Mutating a nanobody against an Actinomycetota DNA-binding protein

The target is a DNA-binding protein from Actinomycetota, possibly a single domain of it: MAGPPRFLTLTDVAETLNTSSAQVYALVRRGELPAIKLGGRGQWRVEAEKLEEYIAGLYRATEEYVERHPFVDTETPDQPVVDEPEQAGEAG

The starting binder is a nanobody, numbered sequentially along its chain: QVQLQESGGGLVQAGGSLRLSCAASGSGATVGFVTWYRQAPGKQREWVATMLTAGKTYYASSVEGRFTLSRDNAKNTVYLQMNSLKPEDTAVYYCNLLQDAKHYWGQGTQVTVSS

In silico complex, binder last:
Amino acid sequence: MAGPPRFLTLTDVAETLNTSSAQVYALVRRGELPAIKLGGRGQWRVEAEKLEEYIAGLYRATEEYVERHPFVDTETPDQPVVDEPEQAGEAG
Amino acid sequence: QVQLQESGGGLVQAGGSLRLSCAASGSGATVGFVTWYRQAPGKQREWVATMLTAGKTYYASSVEGRFTLSRDNAKNTVYLQMNSLKPEDTAVYYCNLLQDAKHYWGQGTQVTVSS
């Protein structure tokens, strides 16, 4: 290899985010994670810097969320977080 | 606020080994995407090795099989184990962290391999 990896496969991204390739594909298709498509066979590549920009954005969104939703000591960690507004087609 | 500190360089005879460390500190600093470069006197800086946040590693062909990246998350440190060192490995070694869309650099650590 002649230089540092510039472009990552969706599998590389999924390993980085500790999630599935299917979920990464969805991020790319929704335009949330910038990527390039190589040819008509659906080979996708994500620039390493774009992935790190995406991760930085998630940190900021999480900090905002935590600031707006104060933690209480009686909160149960295993209680599911309700995502129904997002599943109900909430824009975002 | 992210700071990198390289260490572990020194003088070693050919065939010897050194382990370089790149320790990240500061609020929010995490050794995820880390790259080592080196620059020999009178030459352009060259890529040595990269570790992705998930731990997958890539090496320049000139060092593959001899150099190994590893990470200790508890110490927020990436290591570059350098074995079977050759005089051509003599250089200042730099650690680069890509985090928050920014590149952070250490000061460099000198590695000198004598014949």

Every structure and binding effect described here comes from computation rather than measurement.

1. Problem: Can tyrosine 58 to phenylalanine, in the binder's CDR2 loop, be regarded as beneficial for engagement of the target? Solution: No, it is predicted to be inconsequential. The mutation removes only a hydroxyl, and the binder has no reliable placement on the target with or without it. The starting design remains the incumbent.

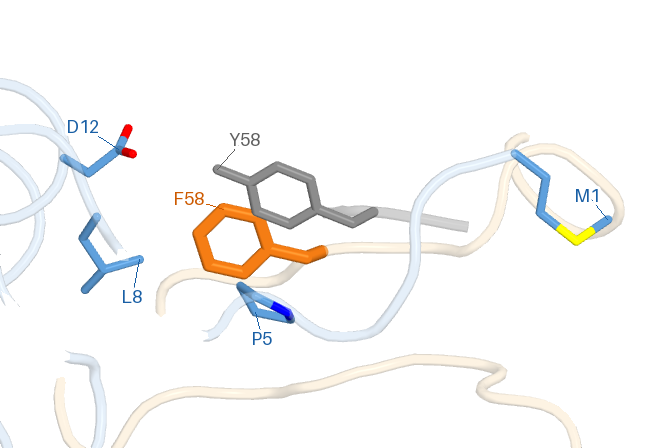
Tyrosine 58 to phenylalanine, with the old side chain gray, the new one orange, and target Met1, Pro5, Leu8 and Asp12 blue. The close-ups each come from a single predicted structure, whose polar contacts are dashed; the text follows the consensus of the predictions, so the two can differ.

2. Problem: Does threonine 50 to tryptophan, in CDR2, raise, lower or preserve binding? Solution: It lowers predicted binding. A small polar side chain becomes a bulky aromatic one, but neither version docks convincingly, so contacts cannot explain the loss. The incumbent stays.

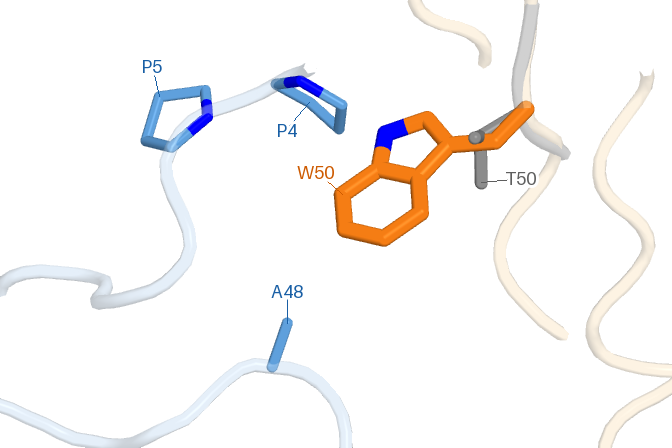
Threonine 50 to tryptophan, with the old binder laid onto the new pose, beside target Pro4, Pro5 and Ala48.

3. Problem: Does aspartate 100 to arginine, in CDR3, hurt binding? Solution: No, it is predicted to help greatly. The binder now settles into a definite pose, with Arg100 making a backbone hydrogen bond to target Glu52 and resting against target Tyr59. This helical stretch of the target is rich in glutamate, so replacing a negative charge with a positive one plausibly turns repulsion into attraction. The variant becomes the incumbent.

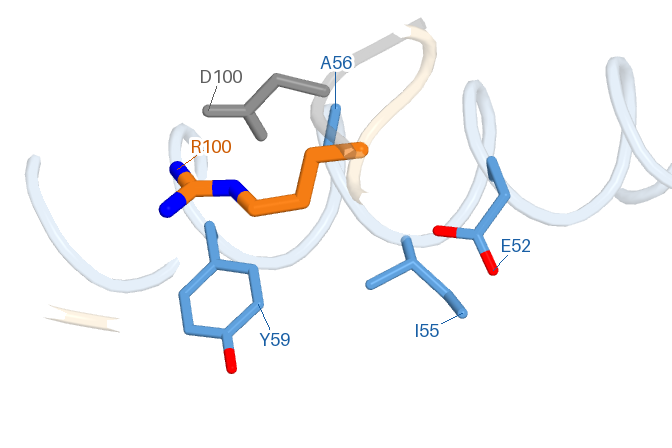
Aspartate 100 to arginine, with target Glu52, Ile55, Ala56 and Tyr59.

4. Problem: After leucine 52 to isoleucine in CDR2 and glutamine 99 to phenylalanine in CDR3, does the binder attach better than before? Solution: Yes, it is predicted to attach better. Ile52 lies against target Leu8 and Asp12, as leucine does, and Phe99, like glutamine, only grazes target Glu52. The gains appear elsewhere: binder Thr50 meets target Pro4, and binder Ala54 and Lys56 meet target Asp12. CDR2 seems to seat more snugly, though neither mutation can be credited alone. Both pass into the new incumbent.

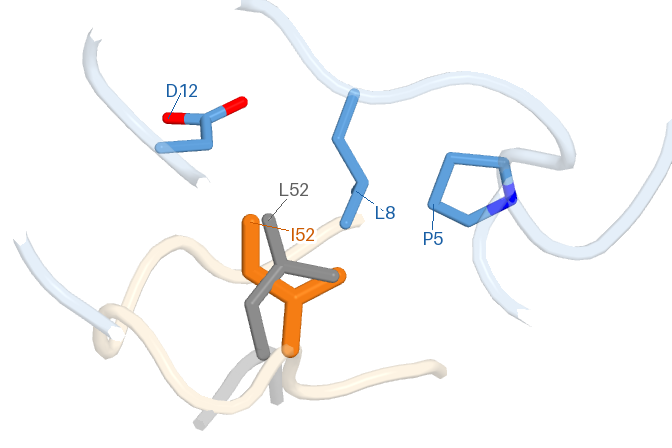
Leucine 52 to isoleucine, with target Pro5, Leu8 and Asp12.

5. Problem: Does phenylalanine 99 to methionine make this a better or a worse binder? Solution: A better binder, by prediction. A flexible chain replaces a rigid ring, yet both merely brush target Glu52, so the contacts leave the gain unexplained. Met99 joins Ile52 and Arg100 in the incumbent.

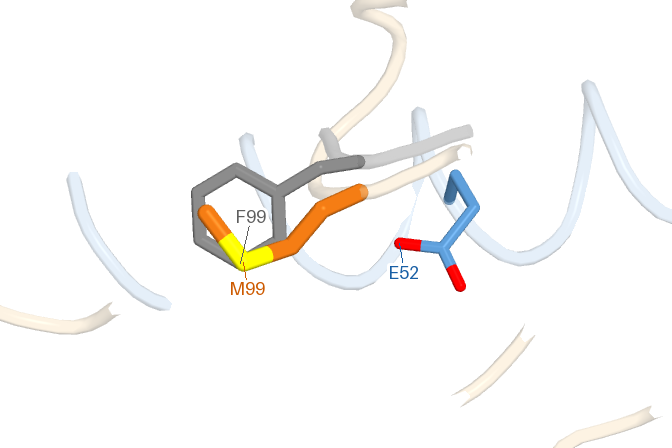
Phenylalanine 99 to methionine, with target Glu52.

6. Problem: Does the arginine 100 to tyrosine variant hold on to the target more tightly? Solution: Seemingly not; its predicted grip loosens sharply. Tyr100 keeps the backbone hydrogen bond to target Glu52 and the packing against target Tyr59, while trading target Ala56 for Ile55. With so much preserved, the missing positive charge is a likely cause. The incumbent keeps Arg100.

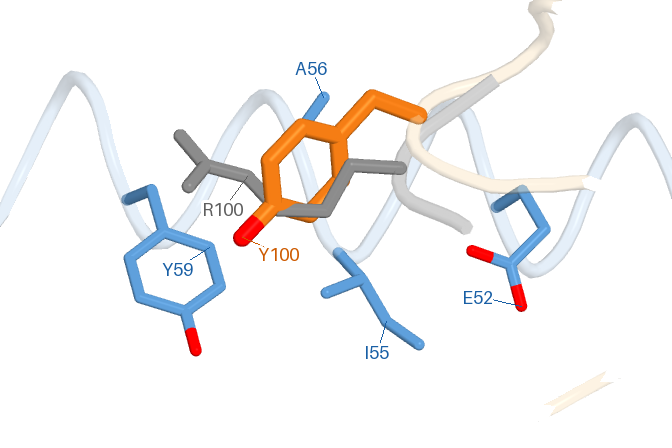
Arginine 100 to tyrosine, with target Glu52, Ile55, Ala56 and Tyr59.

7. Problem: Can arginine 100 to isoleucine be regarded as beneficial? Solution: No, it is predicted to be highly detrimental, and the incumbent stands. Ile100 has the same partners as arginine: target Glu52 through the backbone bond, and target Ala56 and Tyr59 through packing. The contacts therefore do not explain the drop. Arginine's attraction to the acidic surroundings may matter even without a salt bridge.

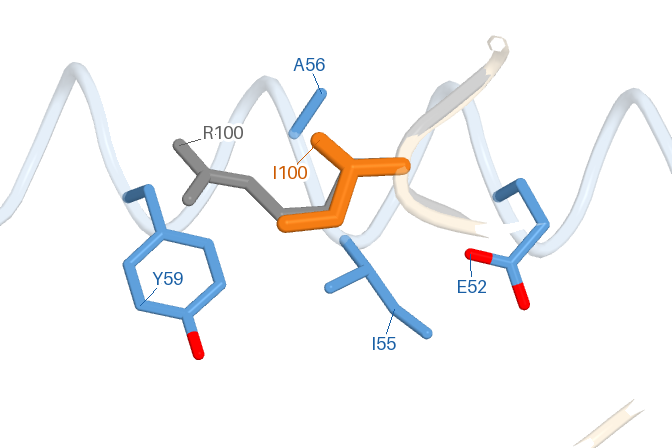
Arginine 100 to isoleucine, with target Glu52, Ile55, Ala56 and Tyr59.

8. Problem: Does threonine 50 to methionine raise, lower or preserve binding? Solution: It lowers predicted binding steeply. In the incumbent, Thr50 nestles against target Pro4 and Pro5, whereas with methionine the binder has no dependable pose. Together with the tryptophan result, this suggests little room for a larger side chain beside those rigid rings. Thr50 stays.

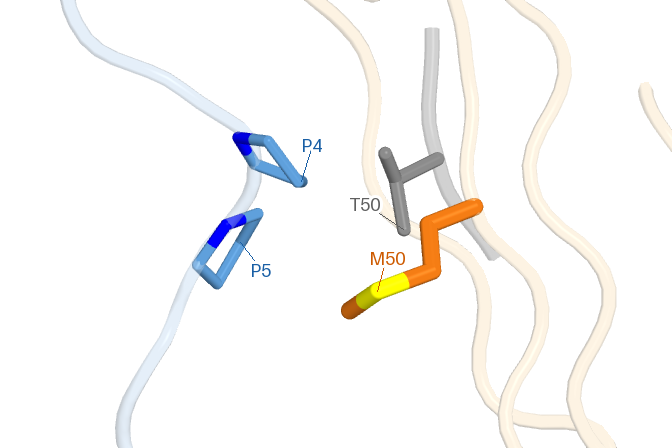
Threonine 50 to methionine, with target Pro4 and Pro5.

9. Problem: Does tyrosine 58 to arginine hurt binding? Solution: Yes, it is predicted to hurt badly. Arg58 still touches target Pro5, but its neighbors shift. Binder Phe33 loses target Pro5, Thr50 loses target Pro4, and Ile52 leaves target Leu8 for Pro5, while binder Thr53 picks up target Glu15. Aromatic rings pack well against proline, and tyrosine's may keep this whole patch aligned. The incumbent is unchanged.

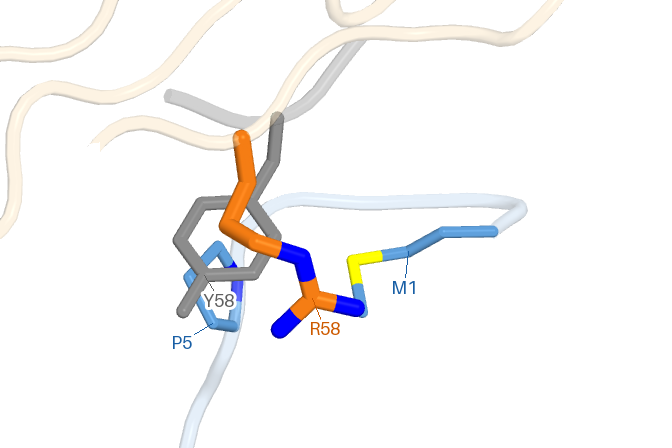
Tyrosine 58 to arginine, with target Met1 and Pro5.

10. Problem: After arginine 100 to aspartate, does the binder attach better than before? Solution: No, it is predicted to attach far less well. Asp100 touches target Ala56 but gives up target Tyr59 and the bond to target Glu52, consistent with repulsion from the acidic helix. Farther away, binder Phe33 loses target Pro5, and binder Ala54 and Lys56 lose target Asp12. A new hydrogen bond from binder Thr53 to target Glu52 and packing of Ala54 against target Thr16 do not compensate. Arg100 is retained.

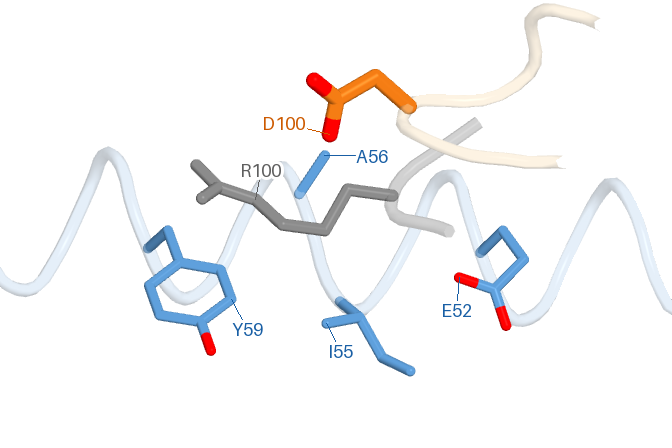
Arginine 100 to aspartate, with target Glu52, Ile55, Ala56 and Tyr59.

11. Problem: Do threonine 50 to methionine and, in CDR3, leucine 98 to lysine together make a better or a worse binder? Solution: A much worse binder, as modelled. In the incumbent, Thr50 contacts target Pro4 and Pro5, and Leu98 lies across target Ala48, Glu49 and Glu52. The variant cannot be placed reliably. Lysine might seem suited to those glutamates, but Met50 alone already unsettles the pose, so we learn only that Lys98 does not rescue it. Neither mutation is kept.

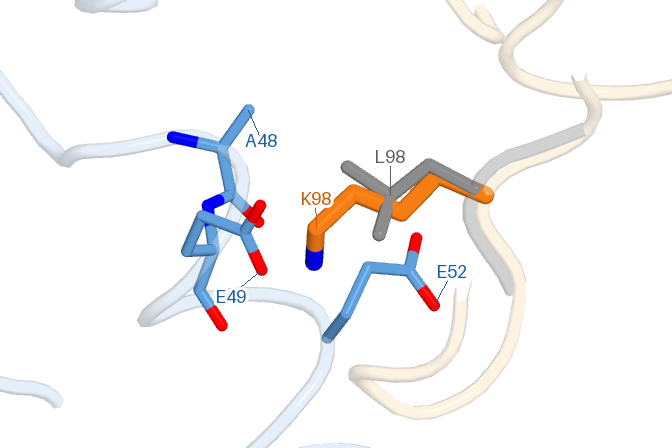
Leucine 98 to lysine, with the variant laid onto the earlier design's pose, beside target Ala48, Glu49 and Glu52.

12. Problem: Does the tyrosine 58 to glutamate variant hold on more tightly? Solution: Seemingly not; its computed grip is far looser. Glu58 touches target Met1 as well as Pro5, and binder Thr53 gains a hydrogen bond to target Glu15. As with arginine, however, binder Phe33 and Thr50 lose target Pro5 and Pro4 respectively, and Ile52 slides from target Leu8 to Pro5. Opposite charges cause similar disruption, which points to the missing ring. The incumbent holds.

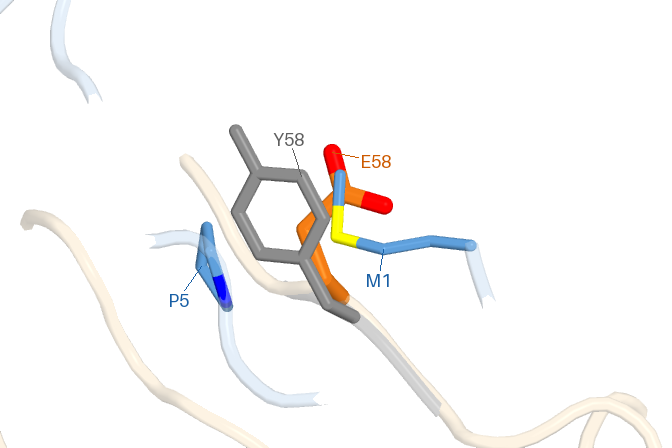
Tyrosine 58 to glutamate, with target Met1 and Pro5.

13. Problem: Can tyrosine 58 to isoleucine be regarded as beneficial? Solution: No, it is predicted to be strongly detrimental. Ile58 still meets target Pro5, and the only contact lost is between binder Ala54 and target Asp12, a small change for so large a drop. Being hydrophobic appears insufficient here, perhaps because a branched chain lacks a ring's flat face. Tyr58 remains.

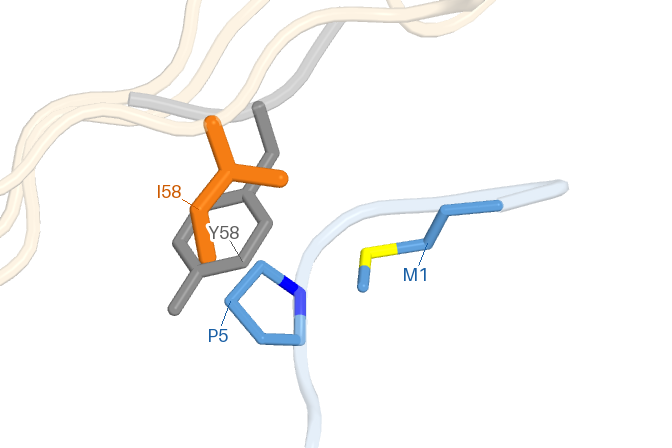
Tyrosine 58 to isoleucine, with target Met1 and Pro5.

14. Problem: Does phenylalanine 33 to tryptophan in CDR1, combined with leucine 98 to lysine, raise, lower or preserve binding? Solution: It lowers predicted binding by a wide margin. In the incumbent, Phe33 spans target Pro5 and Ala48, while Leu98 covers target Ala48, Glu49 and Glu52. The variant has no trustworthy pose. A larger ring could crowd this junction, or a charge could spoil nonpolar packing, but the effects cannot be separated. The incumbent keeps both residues.

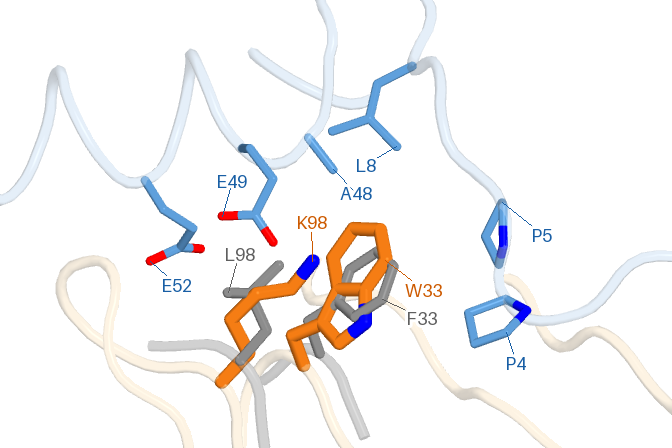
Phenylalanine 33 to tryptophan and leucine 98 to lysine, with target Pro4, Pro5, Leu8, Ala48, Glu49 and Glu52.

15. Problem: Do isoleucine 52 to asparagine and tyrosine 58 to phenylalanine together hurt binding? Solution: Yes, they are predicted to hurt it. Polar Asn52 only skims target Leu8 and Asp12, where isoleucine packs, while Phe58 keeps target Pro5. Binder Phe33 loses target Pro5 and Thr50 loses target Pro4, although binder Thr53 gains a hydrogen bond to target Thr16. Asparagine is a natural suspect, but the neutral result for Phe58 in round 1 comes from a design without a settled pose and cannot clear it. The incumbent stays.

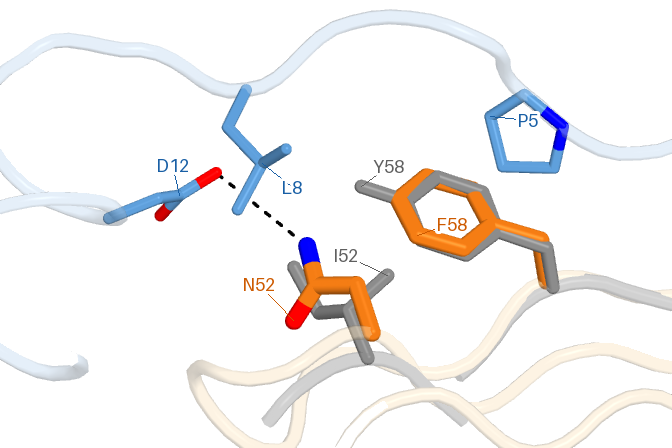
Isoleucine 52 to asparagine and tyrosine 58 to phenylalanine, with target Pro5, Leu8 and Asp12.

16. Problem: After arginine 100 to asparagine, does the binder attach better than before? Solution: No, its predicted attachment is much weaker. Asn100 keeps the backbone bond to target Glu52 but no longer packs against target Ala56 or Tyr59, and binder Lys56 loses its packing with target Asp12. Short and neutral, asparagine seems to supply neither the reach nor the charge of arginine, which the incumbent keeps.

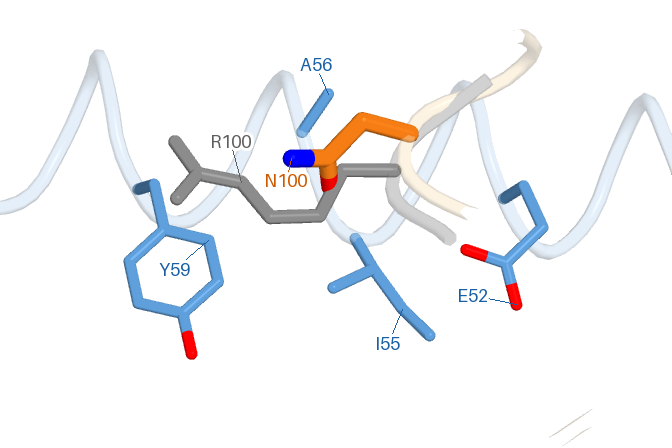
Arginine 100 to asparagine, with target Glu52, Ile55, Ala56 and Tyr59.

17. Problem: Does isoleucine 52 to valine make a better or a worse binder? Solution: A far worse binder, by prediction. One carbon shorter, Val52 makes only glancing contact with target Pro5 and Leu8. Target Asp12 loses its packing with binder residues 52, 54 and 56, along with its salt bridge to Lys56. Isoleucine's extra length probably helps seat CDR2, and the incumbent retains it.

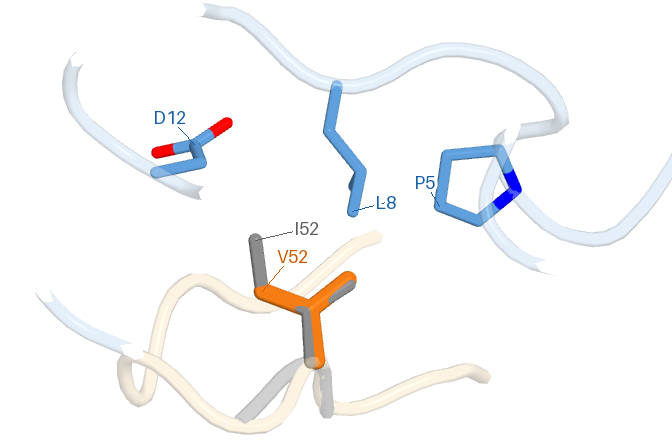
Isoleucine 52 to valine, with target Pro5, Leu8 and Asp12.

The best design overall is the incumbent from round 5, which differs from the start by leucine 52 to isoleucine, glutamine 99 to methionine and aspartate 100 to arginine. It is predicted to bind far better than the start, with moderate confidence in the modelled interface.

Its sequence is: QVQLQESGGGLVQAGGSLRLSCAASGSGATVGFVTWYRQAPGKQREWVATMITAGKTYYASSVEGRFTLSRDNAKNTVYLQMNSLKPEDTAVYYCNLLMRAKHYWGQGTQVTVSS

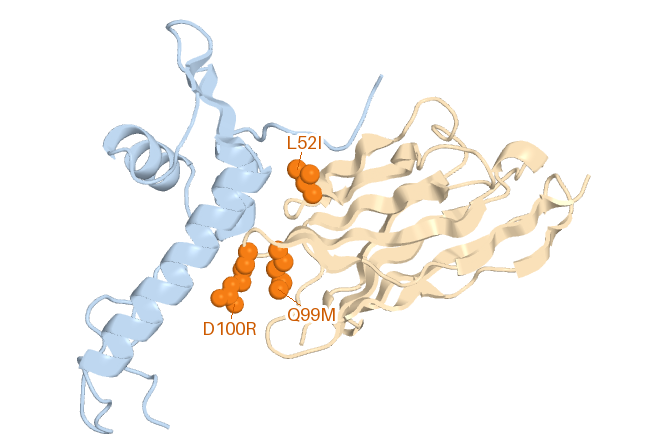
The whole final complex, with the target pale blue, the binder pale orange, and side chains that differ from the start as orange spheres.

What does this target want from a binder? Along its helix from Ala48 to Tyr59, the predictions favor a long, positive side chain at binder position 100, where arginine beats every alternative tried. Binder Leu98 packs against the same helix, Ala101 meets target Glu53, and His103 hydrogen-bonds to target Glu49. Methionine is preferred at binder position 99, for reasons the contacts do not reveal.

Around the target's N-terminal prolines, the predictions favor compact threonine at binder position 50 and an aromatic ring at 58, with tyrosine the best supported. Binder Phe33, Thr35 and framework Trp47 complete this patch. Beside target Leu8 and Asp12, they favor a hydrophobic side chain of isoleucine's size at binder position 52, with binder Lys56 forming a salt bridge to Asp12.

The predictions argue against neutral or acidic residues at binder position 100, added bulk at 50, loss of the ring at 58, and shorter side chains at 52. Trp33 and Lys98 appear only in unfavorable pairs, so each warrants caution, though its own effect remains unknown.